Editing a minibinder against an HPt domain-containing protein

The target is an HPt domain-containing protein from Thermodesulfobacteriota, possibly just one domain of it: MIKNMSQPLSVEKIKTHLAEQFSLPTDQIEMMLPSFLAALRSHMQNLENALEGNNPVLLGRAGHTIKGAFLNLGLDECAQVANCIEEKGKQGDTSIDYRSLVEELRLRLDPLVRI

The starting binder is a helical miniprotein of 87 residues: SKEDEKAIKEFLEKLKIIKDEVLELIKQDNDDAEQPVNRAKFLHNLLKGIVKKLPKDKVARTRLKLSKKLYKEVKKEYEKYLKRKAQ

Modelled complex:
């Protein structure tokens, strides 16, 4: 089956959000952006580790953490996916295809975190 | 710079507003109270990052102290709320 082919995210979406919603000056955006992307990369690795560990509660907590980062960076669609992982994971729900949800996040984030 | 000073002042004003928002959402027993707490943490960290680039600016450092106090108050009220909810 064809995966969800949602459009990958761009650094410009994050920059626009920081400038408009937080009034962060342009030079500060450029200076801080690498650290924000590094944090997303770290959160994504933690989410994947929890997935491979087959522990829904830990997966839900990792989902909570990355959801917060997505909301702060204006990545609302990714935050919705992370919210599902958080809520269902903390409930111990075994009916959810967590691998597909984590893969969706991975595919959207790959262009951002490789930069 | 003047842009950095303006951003710091705006972050402090947003933090005061977020404190009121968290208190109101907690009063309503609204599950969404965590979102503004997360925004407060992020705003404080943004302000801290700017102030680190202004080491000789006494006003900026005073505002960083106020930012830290405001964020700690928001976090403390939310943690109290979580304890009450768990009872």

The site is a mostly helical surface where target Leu18, Phe22, Leu24, Met31, Met32 and Phe36 form a hydrophobic patch, with polar residues such as Gln21, Ser23, Gln28, His64 and Asn72 nearby. Every structure and every effect on binding described here is predicted by computation, not measured. Each mutant is made from the reference, the best design so far, and compared with it.

What does L43W, in the binder's second helix, do to the starting design?

Result: It is predicted to weaken binding greatly. Binder Leu43 rests against target Phe22, and with tryptophan there the model finds no reliable arrangement of the complex. The double ring is probably too bulky for that space.

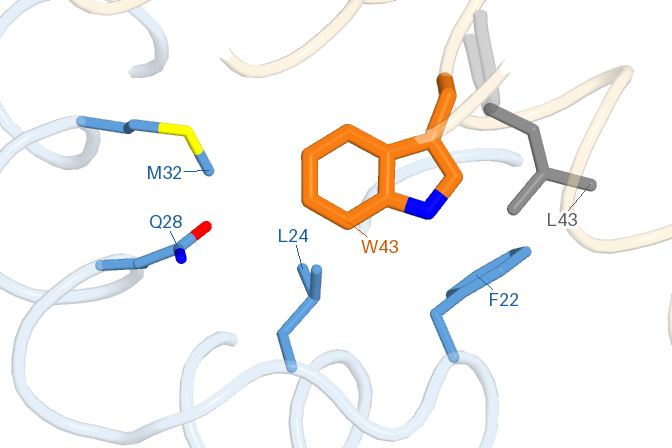
L43W with target Phe22, Leu24, Gln28 and Met32, showing the old side chain in gray, the new one in orange and the target's residues in blue. These views use one predicted model apiece and draw its polar contacts as dashes; only those that persist from model to model count as bonds in the text.

How does K14L, in the first helix, fare?

Result: Predicted affinity decreases sharply. Binder Lys14 only grazes target Gln21, Phe22 and Ser23, yet the leucine mutant cannot be placed with confidence. This partly polar edge may suit lysine's length and charged tip.

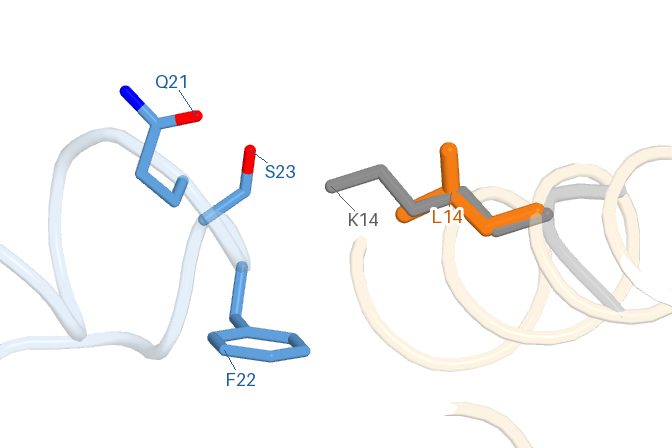
K14L laid onto the earlier pose, with target Gln21, Phe22 and Ser23.

What follows from L46M, in the second helix?

Result: The mutant is predicted to bind more tightly and becomes the reference. Binder Met46 keeps leucine's contacts with target Phe22, Leu24 and Phe36 and adds Met32. Its longer, flexible chain seems to fill the hydrophobic patch more completely.

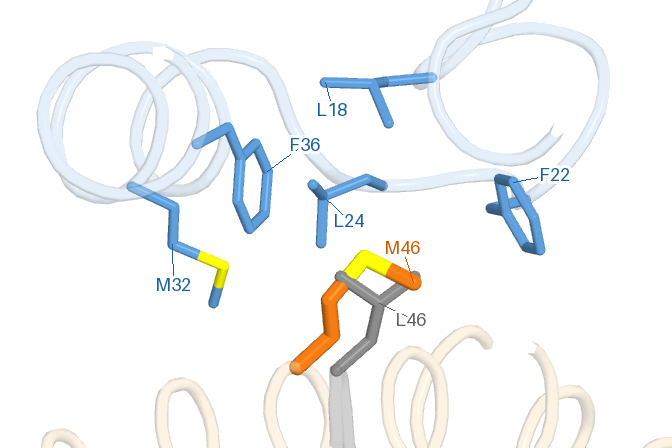
L46M with target Leu18, Phe22, Leu24, Met32 and Phe36.

What about M46V, at the same position?

Result: This edit is predicted to destabilize the complex severely. Where methionine spans the patch, valine leaves the binder without a dependable pose. Reach appears to matter, since valine is shorter than both leucine and methionine. Its branch close to the backbone also suits a helix less well.

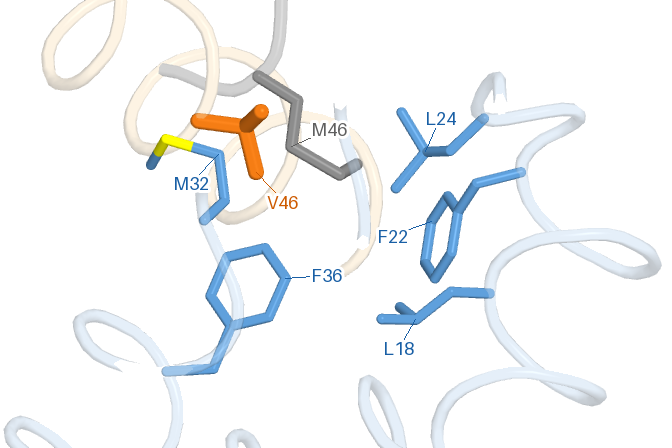
M46V with target Leu18, Phe22, Leu24, Met32 and Phe36.

What is the effect of H44Y, also in the second helix?

Result: Predicted affinity increases, and the edit is carried forward. Neither histidine nor tyrosine stays in touch with the target, so the contacts do not explain the gain.

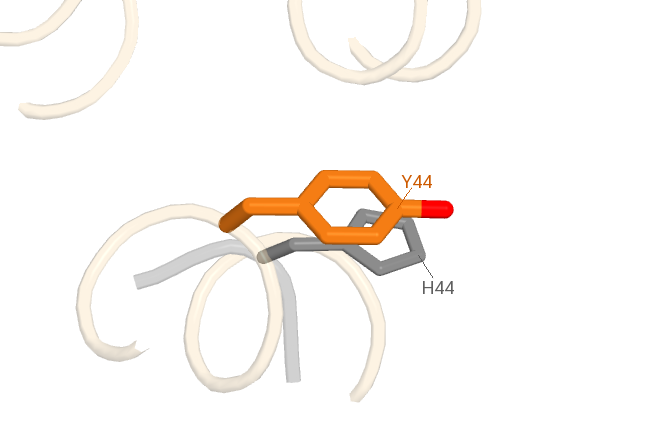
H44Y, with no target residue near enough to draw.

How does T62K, in the third helix, compare?

Result: Predicted affinity is about the same, and the edit is not kept. Neither side chain makes a lasting contact with the target.

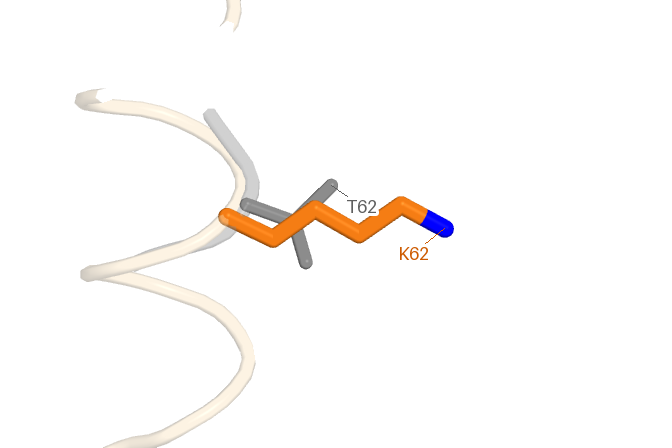
T62K, with no target residue close enough to show.

What happens with N38T, in the second helix?

Result: The mutant is far less likely to bind, by the model. Binder Asn38 lies against target Gly68 and forms hydrogen bonds to its backbone and to target Asn72. With threonine, no convincing complex emerges. Its shorter side chain, although polar, probably cannot reproduce the amide's bonds.

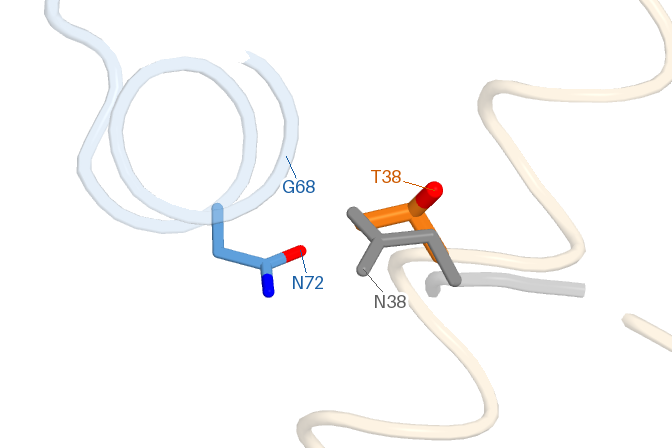
N38T with target Gly68 and Asn72.

And G49N, farther along that helix?

Result: Predicted binding hardly changes, so the reference keeps glycine. Both residues just brush target Met32. Elsewhere, binder Glu34 stops packing against target His64, at no evident net cost.

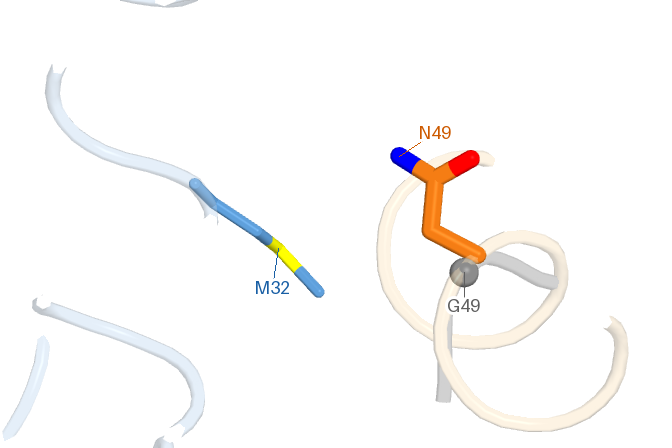
G49N with target Met32.

What does K53G do at the end of the second helix?

Result: It is predicted to weaken binding substantially. Binder Lys53 leans on target Met31, while the glycine mutant has no trustworthy placement. Glycine removes the carbon chain that can cover methionine, and it may also loosen the helix.

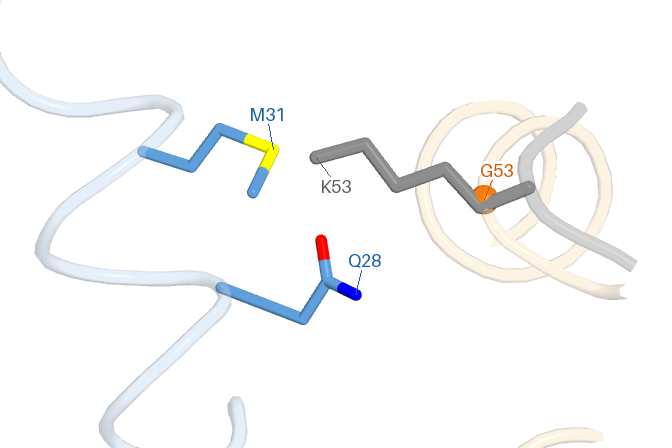
K53G laid onto the earlier pose, with target Gln28 and Met31.

How does E34N, early in the second helix, turn out?

Result: Predicted affinity decreases steeply. Binder Glu34 touches target His64 and forms a hydrogen bond with it, though it also lies near the like charge of target Glu86. Asparagine removes that charge, but the model can no longer dock the binder reliably. The bond to the histidine may outweigh any repulsion.

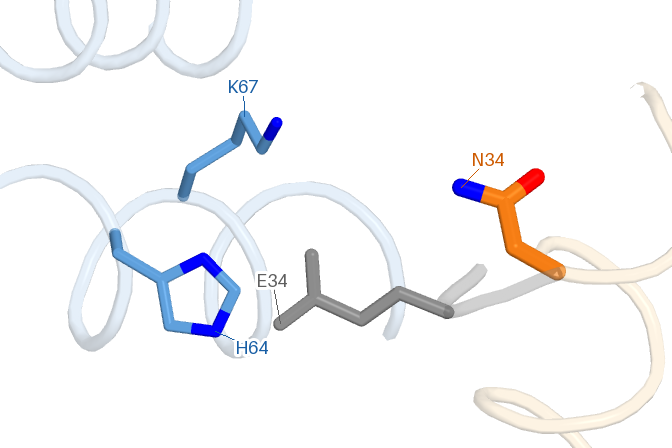
E34N with target His64 and Lys67.

Back at the end of that helix, what comes of K53F?

Result: The mutant is predicted to bind much more weakly. The binder adopts a different pose, in which its Phe53 meets target Asn46, Ala62 and Thr65 instead of Met31. Since glycine also fares badly, lysine's slender chain and charged tip may both help here.

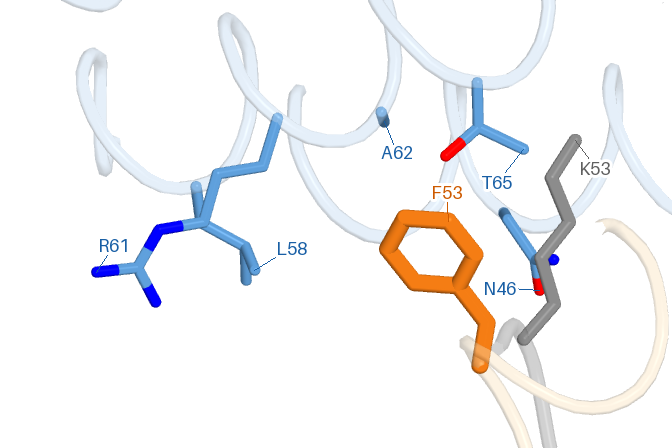
K53F with target Asn46, Leu58, Arg61, Ala62 and Thr65.

What does K14E, a charge reversal in the first helix, bring?

Result: By the model, binding becomes far less likely. Lysine's light contact with target Gln21, Phe22 and Ser23 gives way to an uncertain pose. Both leucine and glutamate do poorly, which suggests a need for lysine's reach or positive charge.

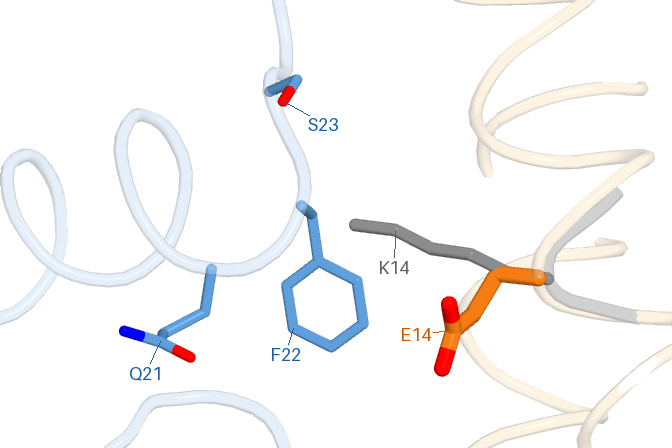
K14E laid onto the earlier pose, with target Gln21, Phe22 and Ser23.

How does the complex respond to E34Y, in the second helix?

Result: The edit is predicted to destabilize it greatly. Tyrosine replaces the glutamate that bonds to target His64, and no clear binding arrangement remains. Tyrosine and asparagine can both form hydrogen bonds, so the carboxylate's particular geometry or charge is probably what counts.

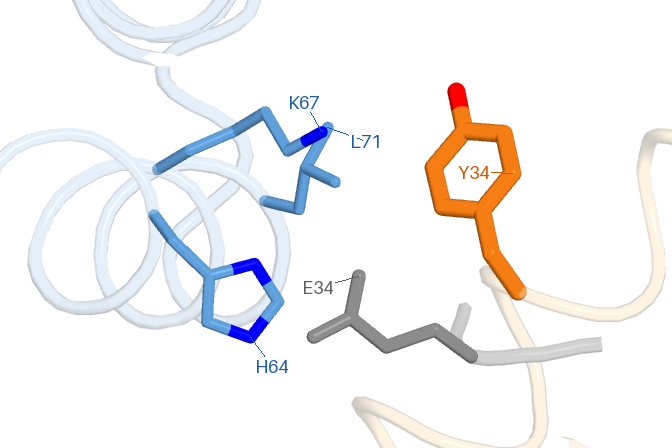
E34Y with target His64, Lys67 and Leu71.

What about F11V, in the first helix?

Result: This mutant is predicted to bind far more weakly. Binder Phe11 covers target Phe22 and Leu24, whereas with valine the model cannot settle on a pose. The smaller side chain probably leaves that part of the patch uncovered.

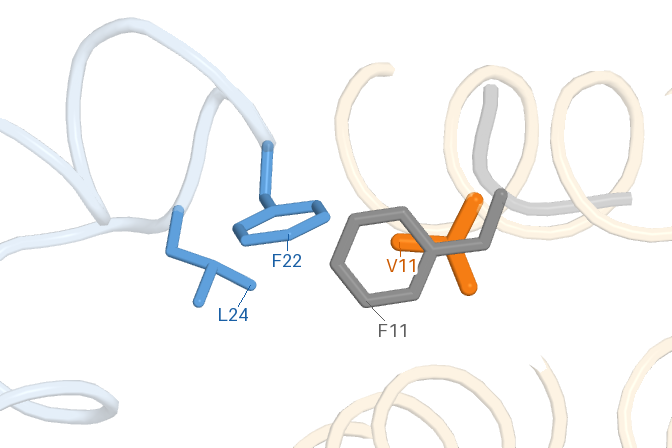
F11V with target Phe22 and Leu24.

What is the effect of L12K, one residue along?

Result: It is predicted to strengthen binding greatly, and the mutant becomes the reference. Position 12 has no steady target contact before or after, but the pose shifts. Binder Lys14 now forms a hydrogen bond to the backbone of target Glu20 and packs against Gln21 and Phe22. Binder Asp4 is no longer near the like charge of target Asp27. Packing is lost between binder Ala7 and target Pro25, and between binder Glu34 and target His64. The benefit therefore seems indirect, and the contacts do not show why the binder moves.

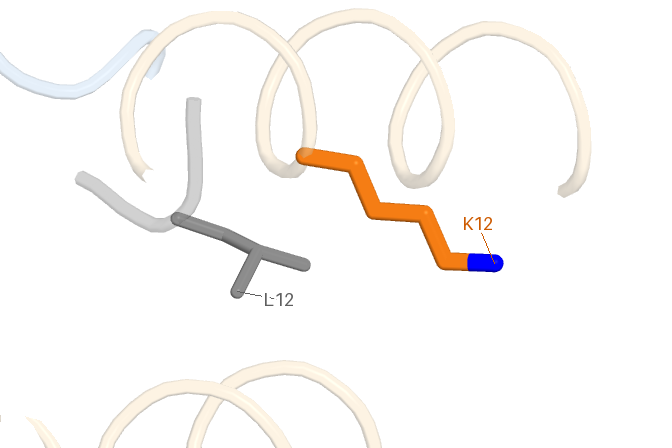
L12K, with no target residue near enough to draw.

How does I50V, in the second helix, fare?

Result: Predicted affinity is essentially unchanged, and isoleucine stays. Both side chains sit against target Gln28 and Met32, so the extra carbon appears dispensable.

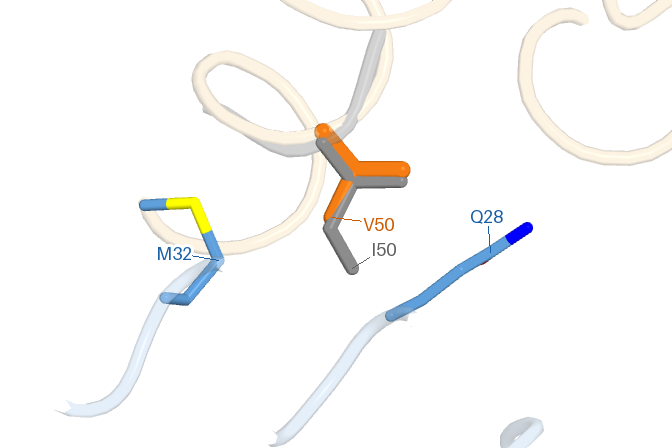
I50V with target Gln28 and Met32.

What happens with D57T, in the loop after the second helix?

Result: The mutant is predicted to bind about as tightly as the reference and is not adopted. Binder Asp57 forms a hydrogen bond to target Gln28, while threonine makes no stable contact. That bond seems to add little, perhaps because water can replace it.

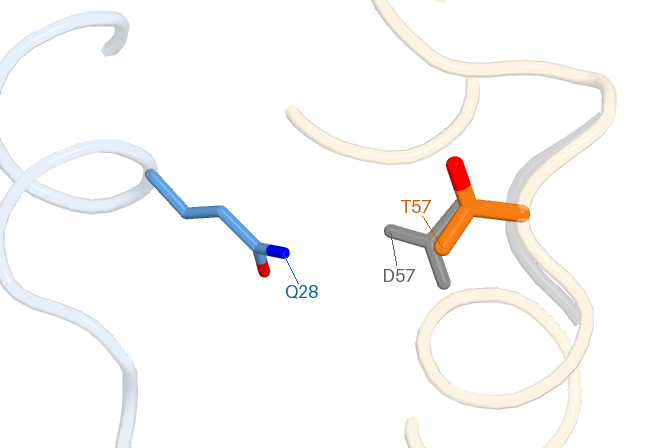
D57T with target Gln28.

The best design overall is L12K/H44Y/L46M, which has a confidently modelled interface and is predicted to bind far more tightly than the start: SKEDEKAIKEFKEKLKIIKDEVLELIKQDNDDAEQPVNRAKFLYNMLKGIVKKLPKDKVARTRLKLSKKLYKEVKKEYEKYLKRKAQ

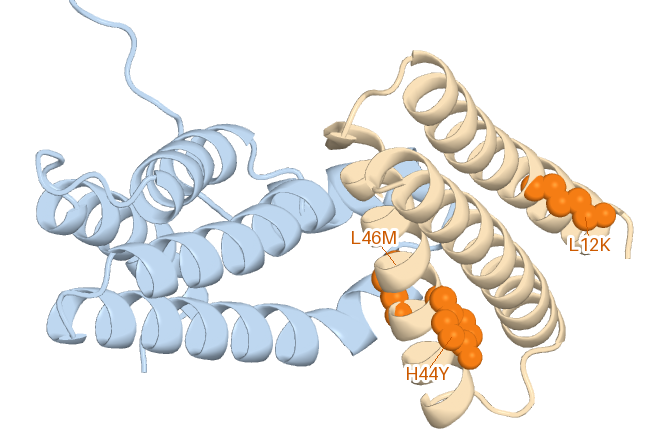
The final complex, with the target in pale blue, the binder in pale orange and the side chains changed by L12K/H44Y/L46M as orange spheres.

For this target, the predictions favor close hydrophobic coverage of the patch around its Phe22 and Leu24. Binder Phe11, Phe42, Leu43 and Met46 supply it, although Phe42 is untested. Position 11 does better with an aromatic ring than with valine, position 43 with leucine than with tryptophan, and position 46 with a long, flexible chain. Position 50 accepts isoleucine or valine.

Around that core, the predictions favor binder Lys14 against target Glu20 to Ser23, and binder Lys53 against target Met31 and Met32. They also favor binder Glu34 and Asn38 as hydrogen-bonding partners, though the evidence predates the pose shift and neither is among the final design's main contacts. Binder Lys12 and Tyr44 improve predicted binding without steadily touching the target. The changes to avoid, by the model, are shrinking binder positions 11 and 46, crowding position 43, and giving up the lysines at 14 and 53 or the specific polar groups at 34 and 38.